# Reading a Nanobody Interface on a SnoaL-like Domain, One Mutation at a Time

The target is a SnoaL-like domain-containing protein from Hyphomicrobiales. The binder is a nanobody, a single antibody domain that reaches its target mainly through three loops, CDR1 to CDR3. Nothing here was measured at the bench: the structures, contacts and outcomes are all computed predictions.

Target sequence: MSGLLRSRDPSIVDELWSDGFRLVGSEVGEMATSREQLVALFRKLFTRTVRYAFDFPIVEVDVDGNVAWLFAEGALLADDGEKSERLPYRLTAVFTFADERWRWRLFSGAEPAPSLEAP

Starting nanobody: QVQLVESGGGLVQAGGSLRLSCAASGSILNVLFMGWYRQAPGKQRELVAAITKLDGTHYADSVKGRFTISRDNAKNTVYLQMNSLKPGDTAVYYCNLFRLIELLPNQYWGQGTQVTVSS

Modelled complex:
């Protein structure tokens, strides 16, 4: 589970951010391409009454040289203190290896859309 | 809270073979892949071979057909069988373990084992 997200810990920015990192979230306009944008994104998220976490039982990973990537399928968990919901969620992530460390390079999250044939 | 111990390095003549072992101990959860890296003096650490949690394997071009990575889940141990060794394979070989804990990179390195291939 994503403990820093669930606990609303602002140090999550430092765990994710390095130069060239990009976050693309599932909501309209949810994108961070600078450290300042990532801070603003989490500040806004942490003001909501809902706490979020992820559950990814399905993860496929591969690695080639200094790049690793994964595809994860599971759920976004949304908890408002009374009710917990599981929303379908897909994650594509890329990590890069530099300075003897693997770091986040891309977070791209999406909720599967319903059929486009709705009125 | 994960420890990696490499063994099996040493001095060998060109054309010879060595088998490296990397034993993992501690809390071994959510491992995405383990791999062998090598670093020669004055060079960057480079991926040699990796094995994913679903037994997918990857090899650097310079070792394909000569090196084989394998895993023994009962012993939490990853092996690198190195055949037809060349002087250019001389390096310190490091075991790496990469996992995600709550979507945060969590990685460990062994202390390394020296492989020296004499001509």
């Amino acid at each position: 589970m994503s403990g820093l997200l669930r606990s609303r810990d602002p140090s999550i920015v430092d765990e994710l951010w390095s130069d060239g990192f990009r976050l693309v979230g599932s909501e309209v306009g949810e994108m961070a391409t600078s450290r300042e944008q990532l801070v603003a994104l989490f500040r806004k998220l942490f003001t909501r009454t809902v706490r979020y976490a992820f559950d990814f039982p399905i993860v496929e990973v591969d690695v080639d040289g200094n790049v690793a990537w994964l595809f994860a399928e599971g759920a976004l968990l949304a908890d408002d203190g009374e009710k917990s919901e599981r929303l379908p969620y897909r994650l594509t992530a890329v990590f890069t290896f530099a300075d003897e460390r693997w770091r986040w390079r891309l977070f791209s999250g999406a909720e599967p859309a319903p059929s486009l044939e709705a009125p | 809270q994960v420890q990696l111990v490499e063994s099996g390095g040493g001095l060998v003549q060109a054309g010879g073979s060595l088998r490296l072992s990397c034993a993992a101990s501690g809390s071994i959860l959510n491992v995405l892949f383990m791999g062998w890296y090598r670093q020669a003096p004055g060079k960057q650490r480079e991926l040699v071979a990796a094995i994913t949690k679903l037994d997918g394997t990857h090899y650097a071009d310079s070792v394909k057909g000569r090196f084989t990575i394998s895993r023994d889940n009962a012993k939490n141990t990853v092996y690198l069988q190195m055949n037809s060794l060349k002087p250019g394979d001389t390096a310190v070989y490091y075991c790496n373990l990469f996992r995600l804990i709550e979507l945060l990179p969590n990685q460990y390195w062994g202390q390394g084992t020296q492989v020296t291939v004499s001509s």

Residues are numbered sequentially along each chain. In the starting model, the nanobody sat against a face of the target built mostly from strands, with two helices and the N-terminal loop at its edge. Its CDR1 residues Leu32 and Phe33 lay on the target's Val61, and Phe33 also met Ala68 and Trp102. CDR2 ran beside Val61, Val63 and Asp64. CDR3 supplied a greasy stretch, Phe98, Leu100, Leu103, Leu104 and Pro105, which covered the target's Phe95, Phe54, Trp104, Leu4 and Glu15. The framework helped too: the binder's Arg45 formed a salt bridge with the target's Glu100.

Each candidate below changed one or two binder residues in the running best, the strongest design so far. It replaced that design only if it was predicted to be better. The old contacts come first, so there is room to guess before reading on.

## H58Y

His58, at the end of CDR2, packed on the target's Val63 and Asp64 and hydrogen-bonded to Asp64. This mutation replaced it with tyrosine, which is larger and uncharged.

The modelled interface improved, and the candidate became the running best. Tyr58 kept both neighbors and added Gly65, with a side-chain hydrogen bond to that residue's backbone. The larger aromatic ring probably helped by covering more of the strand's end.

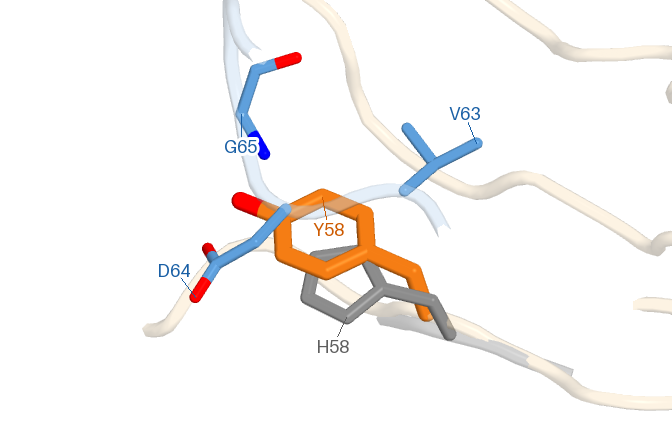
H58Y in close-up, with the old side chain gray, the new one orange and the target's Val63, Asp64 and Gly65 blue. Throughout, dashed lines are the polar contacts of just the one model drawn; the discussion ignores those that don't recur across predictions.

## E102A

Glu102 sits in CDR3, next to the target's N-terminal loop, where it packed on Ser2. Alanine removed both its charge and most of its side chain.

Predicted affinity was essentially unchanged, so the running best stayed as it was. Ala102 still touched Ser2, and its backbone hydrogen-bonded to the backbones of Met1 and Ser2. The acidic group was apparently not doing much here.

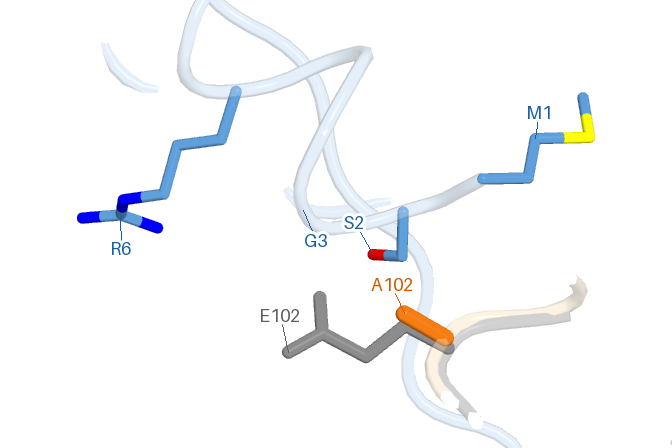
E102A in close-up, beside the target's Met1, Ser2, Gly3 and Arg6.

## L100M

Leu100, in the middle of CDR3, packed on the target's Phe95. Methionine is also hydrophobic, but longer and more flexible.

The candidate underperformed the running best in silico and was dropped. Met100 held on to Phe95 and reached Leu70 as well, yet the backbone hydrogen bond from the binder's Leu103 to Trp104 disappeared. Methionine's extra flexibility may have cost more than the added contact returned.

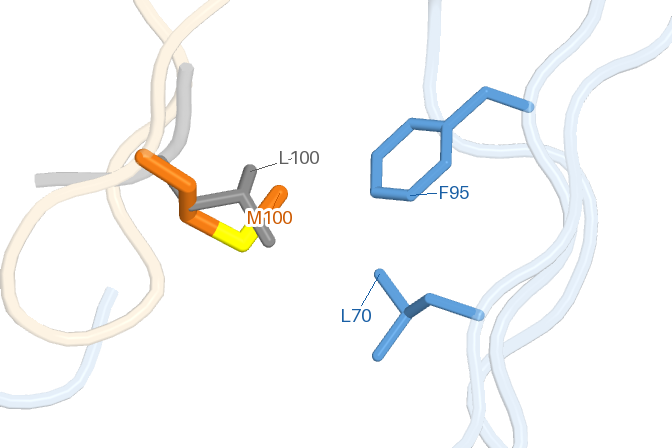
L100M in close-up, with the target's Leu70 and Phe95.

## L103Y

Leu103 packed on the target's Phe54 and Phe56, while its backbone hydrogen-bonded to Trp104. Tyrosine brought a ring and a polar hydroxyl into this greasy spot.

The modelled interface deteriorated sharply, and the running best stood. Tyr103 still met both phenylalanines, touched Ser2 and gained a side-chain hydrogen bond to the backbone of Phe56, but the backbone bond to Trp104 was lost. A bulkier, more polar side chain probably suits this hydrophobic site poorly.

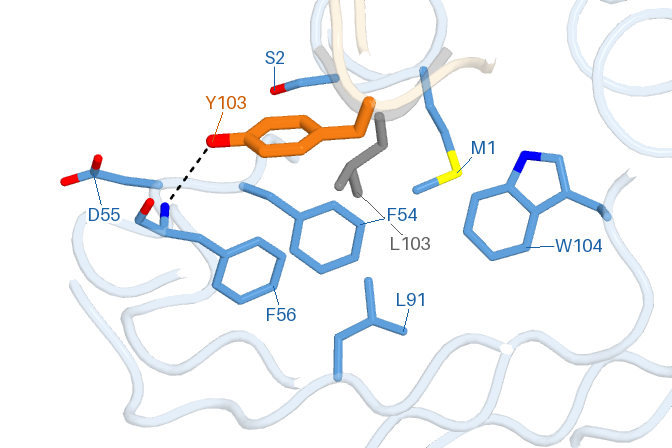
L103Y in close-up, among the target's Met1, Ser2, Phe54, Asp55, Phe56, Leu91 and Trp104.

## E102D

Here Glu102, still resting on the target's Ser2, was shortened to aspartate. The negative charge stayed.

The candidate performed on a par with the running best, which was kept. Asp102 packed on Ser2 just as glutamate had. Together with the alanine result, this suggests that neither the length nor the charge of this side chain matters much.

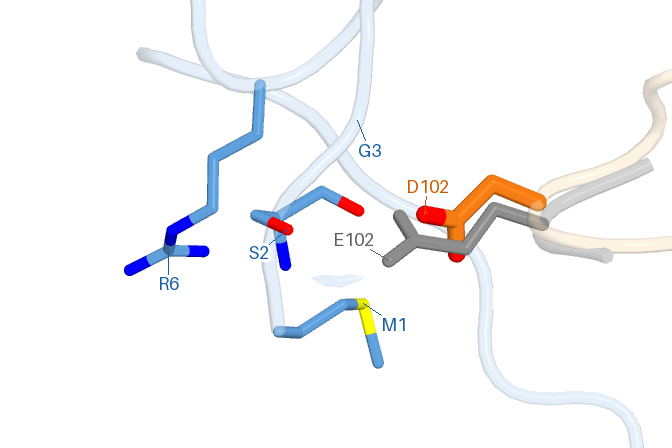
E102D in close-up, with the target's Met1, Ser2, Gly3 and Arg6.

## G56N and Q107N

Two mutations arrived together. Gly56, in CDR2, had no steady contact with the target. Gln107, late in CDR3, packed on the target's Arg101 and Trp102, and its side chain hydrogen-bonded to the backbone of Trp102. Both became asparagine.

The pair outperformed its parent in silico and became the new running best. Asn56 now packed on Asp62, while Asn107 reproduced all of glutamine's contacts with a shorter side chain. The new polar contact at Asp62 may have contributed, but the pair cannot say which mutation mattered more.

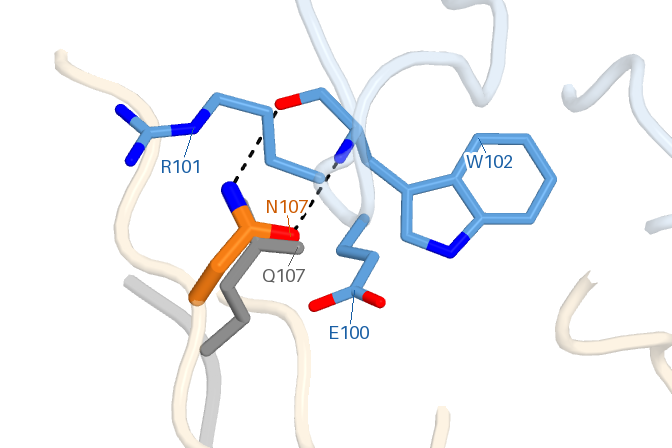
Q107N in close-up, with the target's Glu100, Arg101 and Trp102.

## Y58H and N107Q

This candidate returned two positions to their starting residues while keeping Asn56. Tyr58 had been packing on the target's Val63, Asp64 and Gly65. Asn107 had been packing on Arg101 and Trp102, with its side-chain hydrogen bond to the Trp102 backbone.

Predicted affinity decreased, and the running best was retained. His58 kept only Val63, whereas Gln107 kept every contact asparagine had made. The smaller footprint at position 58 is a plausible cause, though the two changes were not separated.

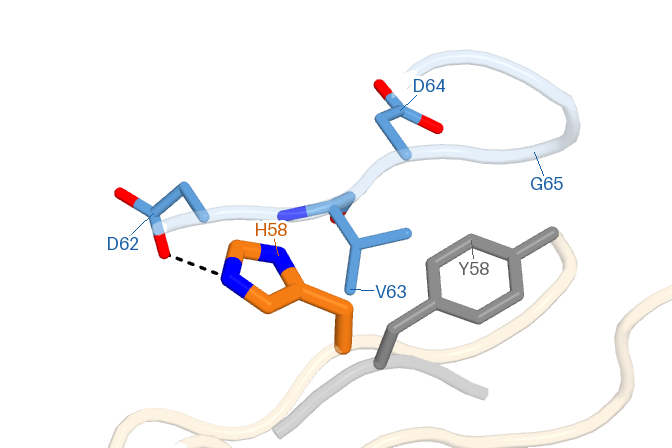
Y58H in close-up, along the target's Asp62, Val63, Asp64 and Gly65.

## F33K

Phe33, in CDR1, packed on the target's Val61, Val63, Ala68 and Trp102, a thoroughly hydrophobic group. Lysine put a positive charge in its place.

The modelled interface deteriorated severely, so the mutation was not carried forward. The model could not settle on a reliable placement for this candidate, which leaves no new contacts to interpret. Burying a charge among greasy residues is unfavorable, and that is the likely reason.

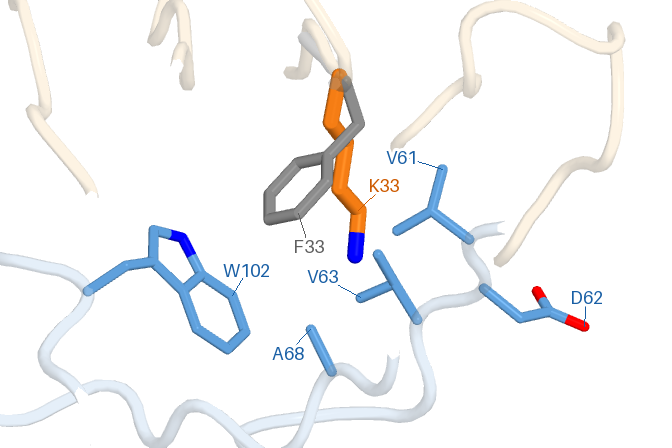
F33K laid onto the earlier design's pose, near the target's Val61, Asp62, Val63, Ala68 and Trp102.

## K53V and N56S

Two CDR2 residues changed at once. Lys53 packed on the target's Val61, and Asn56 packed on Asp62. They became valine and serine.

The outcome was a draw, and the running best remained in place. Val53 made only fleeting contact with Val61, while Ser56 formed a hydrogen bond to Asp62. Serine is small and polar like asparagine, which may be why the contact with Asp62 survived.

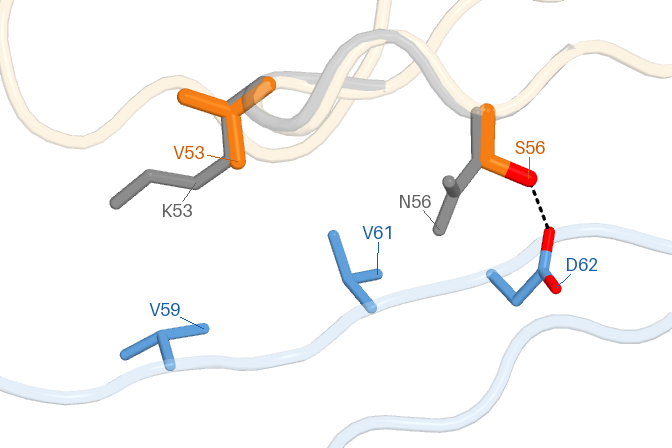
K53V and N56S in close-up, with the target's Val59, Val61 and Asp62.

## N107Y

Asn107 packed on the target's Arg101 and Trp102 and hydrogen-bonded through its side chain to the Trp102 backbone. Tyrosine offered a much larger aromatic surface.

The candidate fell far behind the running best in silico and was set aside. Tyr107 still touched both residues but lost the hydrogen bond. Elsewhere, the binder's Trp109 lost its own hydrogen bond to the backbone of Glu100. The ring is probably too bulky for this spot.

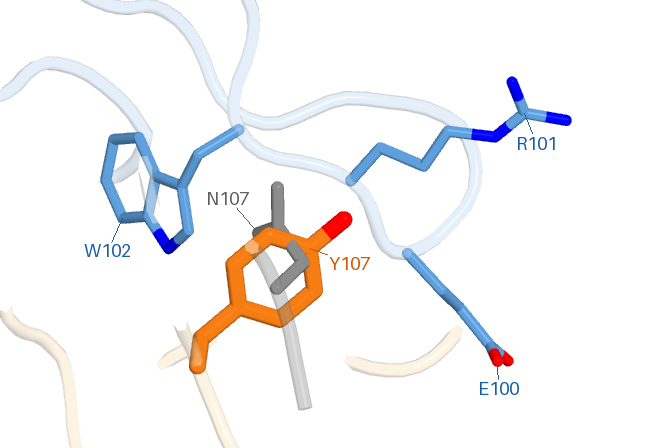
N107Y in close-up, with the target's Glu100, Arg101 and Trp102.

## N107K

At the same position, with the same starting contacts to Arg101 and Trp102, asparagine now gave way to lysine, which is long and positively charged.

Predicted affinity decreased, so Asn107 stayed. Lys107 formed a salt bridge with the target's Glu15, but it gave up its contacts with Trp102 and sat near the positively charged Arg101. Repulsion between those like charges probably offset the new salt bridge.

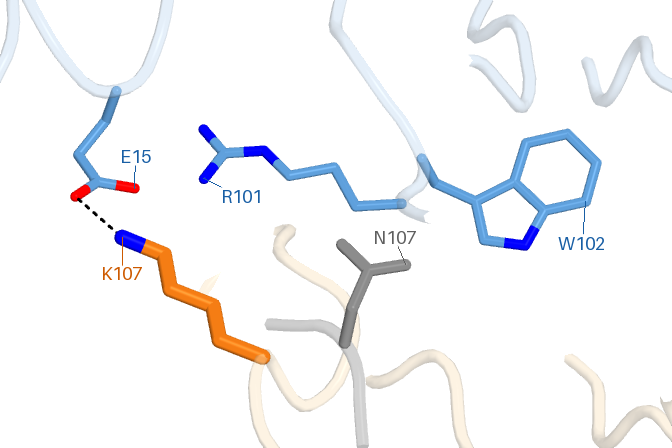
N107K in close-up, between the target's Glu15, Arg101 and Trp102.

## N56I and L100T

This pair swapped character at two sites. Asn56, packed on the target's Asp62, became the greasy isoleucine. Leu100, packed on Phe95 and Trp104, became the smaller, more polar threonine.

The modelled interface deteriorated badly, and neither mutation was kept. Ile56 made only slight contact with Val61 and Asp62, and Thr100 kept Phe95 but lost Trp104. Both swaps look mismatched in polarity, and the result does not divide the blame.

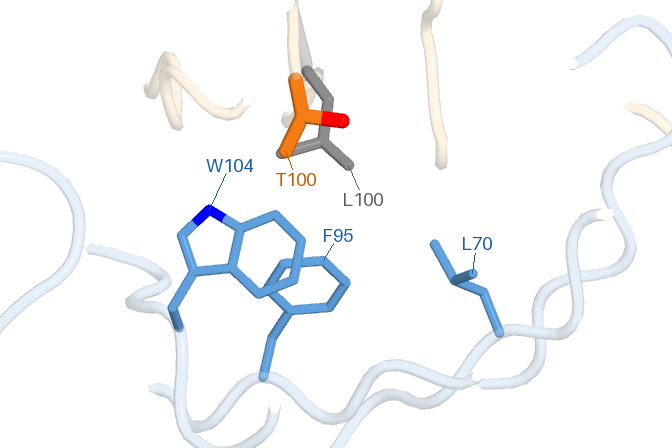
L100T in close-up, with the target's Leu70, Phe95 and Trp104.

## I101L

Ile101 lies in CDR3 but had no steady contact with the target. Leucine has the same size and a slightly different shape.

Predicted affinity held level, and the running best was unchanged. Leu101 made no steady contact either, so a neutral result is unsurprising.

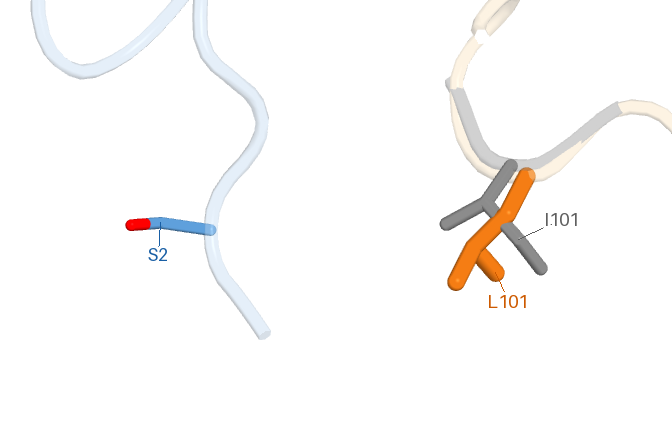
I101L in close-up, with the target's Ser2 nearby.

## A50N and N107Y

Ala50, at the start of CDR2, only grazed the target's Val63. It became asparagine, while Asn107, with its contacts to Arg101 and Trp102, again became tyrosine.

The candidate underperformed by a wide margin and was rejected. Asn50 packed on Val63, but Tyr107 kept only Arg101 and lost the hydrogen bond to Trp102. Since N107Y had already done great harm alone, it probably accounts for much of the drop. The effect of A50N remains unknown.

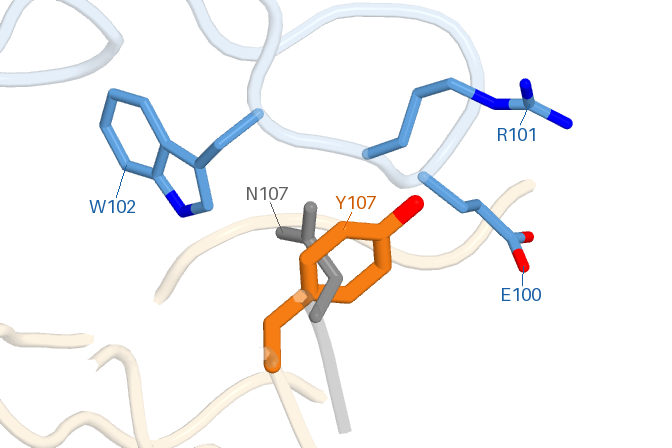
N107Y in close-up, in the A50N background, with the target's Glu100, Arg101 and Trp102.

## L104V

Leu104, in CDR3, packed on two helical residues of the target, Leu4 and Glu15. Valine is also hydrophobic but a little smaller.

The modelled interface improved, and this candidate became the running best. Val104 kept both contacts, and its neighbor Pro105 now also packed on Glu15. A more compact side chain may fit better here, although the contacts alone do not fully explain the gain.

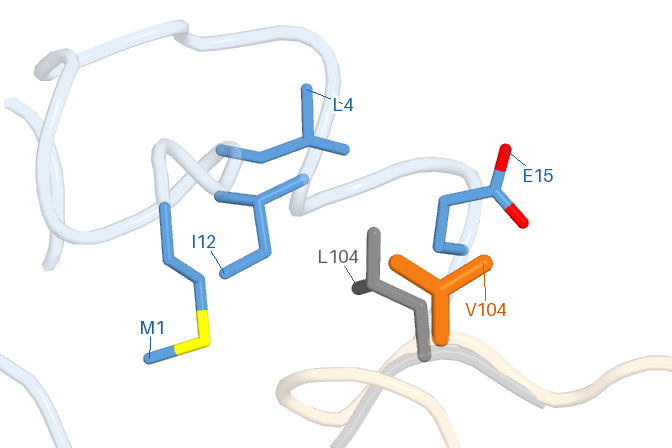
L104V in close-up, with the target's Met1, Leu4, Ile12 and Glu15.

## Y58H

Position 58 returned to histidine once more, this time alone. Tyr58 was packing on the target's Asp64 and Gly65.

Predicted affinity did not shift meaningfully, so Tyr58 stayed. His58 packed on Val63, Asp64 and Gly65 and hydrogen-bonded through its side chain to the Gly65 backbone. In this context histidine covered the same ground, which likely explains the tie.

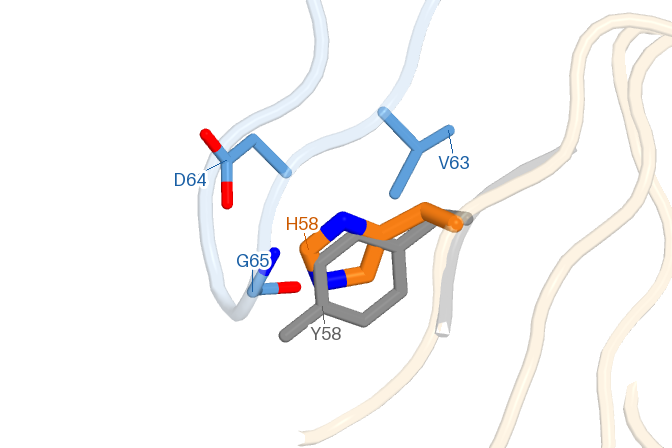
Y58H in close-up, with the target's Val63, Asp64 and Gly65.

## K53G

Lys53 packed on the target's Val61. Glycine removed the side chain altogether.

The candidate matched the running best without surpassing it, so Lys53 was kept. Gly53 had no steady contact, while the binder's Asn56 and Tyr58 gained hydrogen bonds to Asp62 and to the Gly65 backbone. Lysine's contact with Val61 was evidently dispensable in the model.

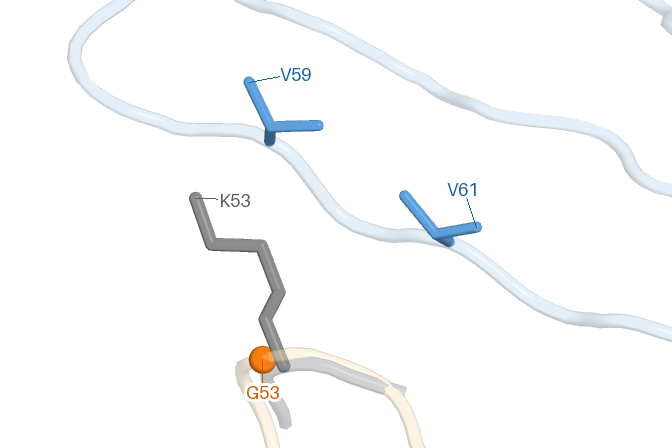
K53G in close-up, with the target's Val59 and Val61.

## The overall best

The strongest design was the L104V candidate, which carries H58Y, G56N, Q107N and L104V. It is predicted to be far better than the starting nanobody, with a confidently modelled interface.

Best design: QVQLVESGGGLVQAGGSLRLSCAASGSILNVLFMGWYRQAPGKQRELVAAITKLDNTYYADSVKGRFTISRDNAKNTVYLQMNSLKPGDTAVYYCNLFRLIELVPNNYWGQGTQVTVSS

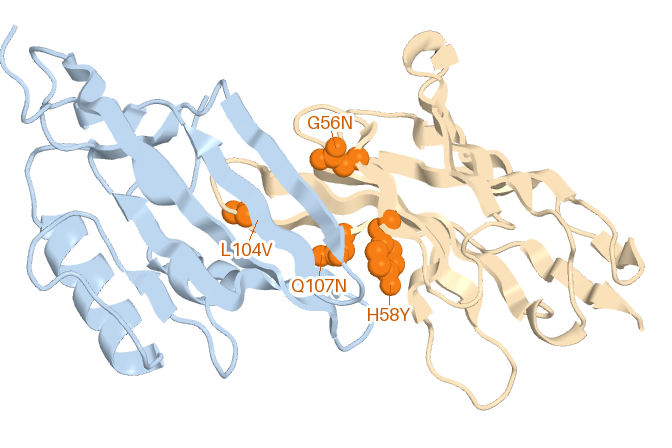
The whole final complex, with the target pale blue, the binder pale orange and the side chains that differ from the start shown as orange spheres.

## What this target wants from a binder

The predictions favor a hydrophobic center. Phe33 meets the target's Val61, Val63, Ala68 and Trp102, and lysine there was ruinous. Leu103, against Phe54, Trp104 and Phe107, should stay greasy, since tyrosine cost a great deal. Leu100 belongs on Phe95 and Trp104: methionine was worse, and threonine failed badly, though alongside N56I. At position 104, compact valine was preferred to leucine against Leu4 and Glu15.

Around that center, small polar groups do well. Asparagine at 107 is the favored choice beside Arg101 and Trp102. Tyrosine and lysine both lost its hydrogen bond and should be avoided, while glutamine kept the bond and was tested only in pairs. At 56, asparagine or serine suits Asp62, and isoleucine is doubtful. Position 58 accepts tyrosine or histidine beside Asp64 and Gly65, with tyrosine ahead in the starting design.

Positions 53, 101 and 102 tolerated every change tried, although valine at 53 was tested only with N56S. They offer room to adjust other properties. The framework's Arg45, paired with Glu100, was never varied, so its importance is still an open question.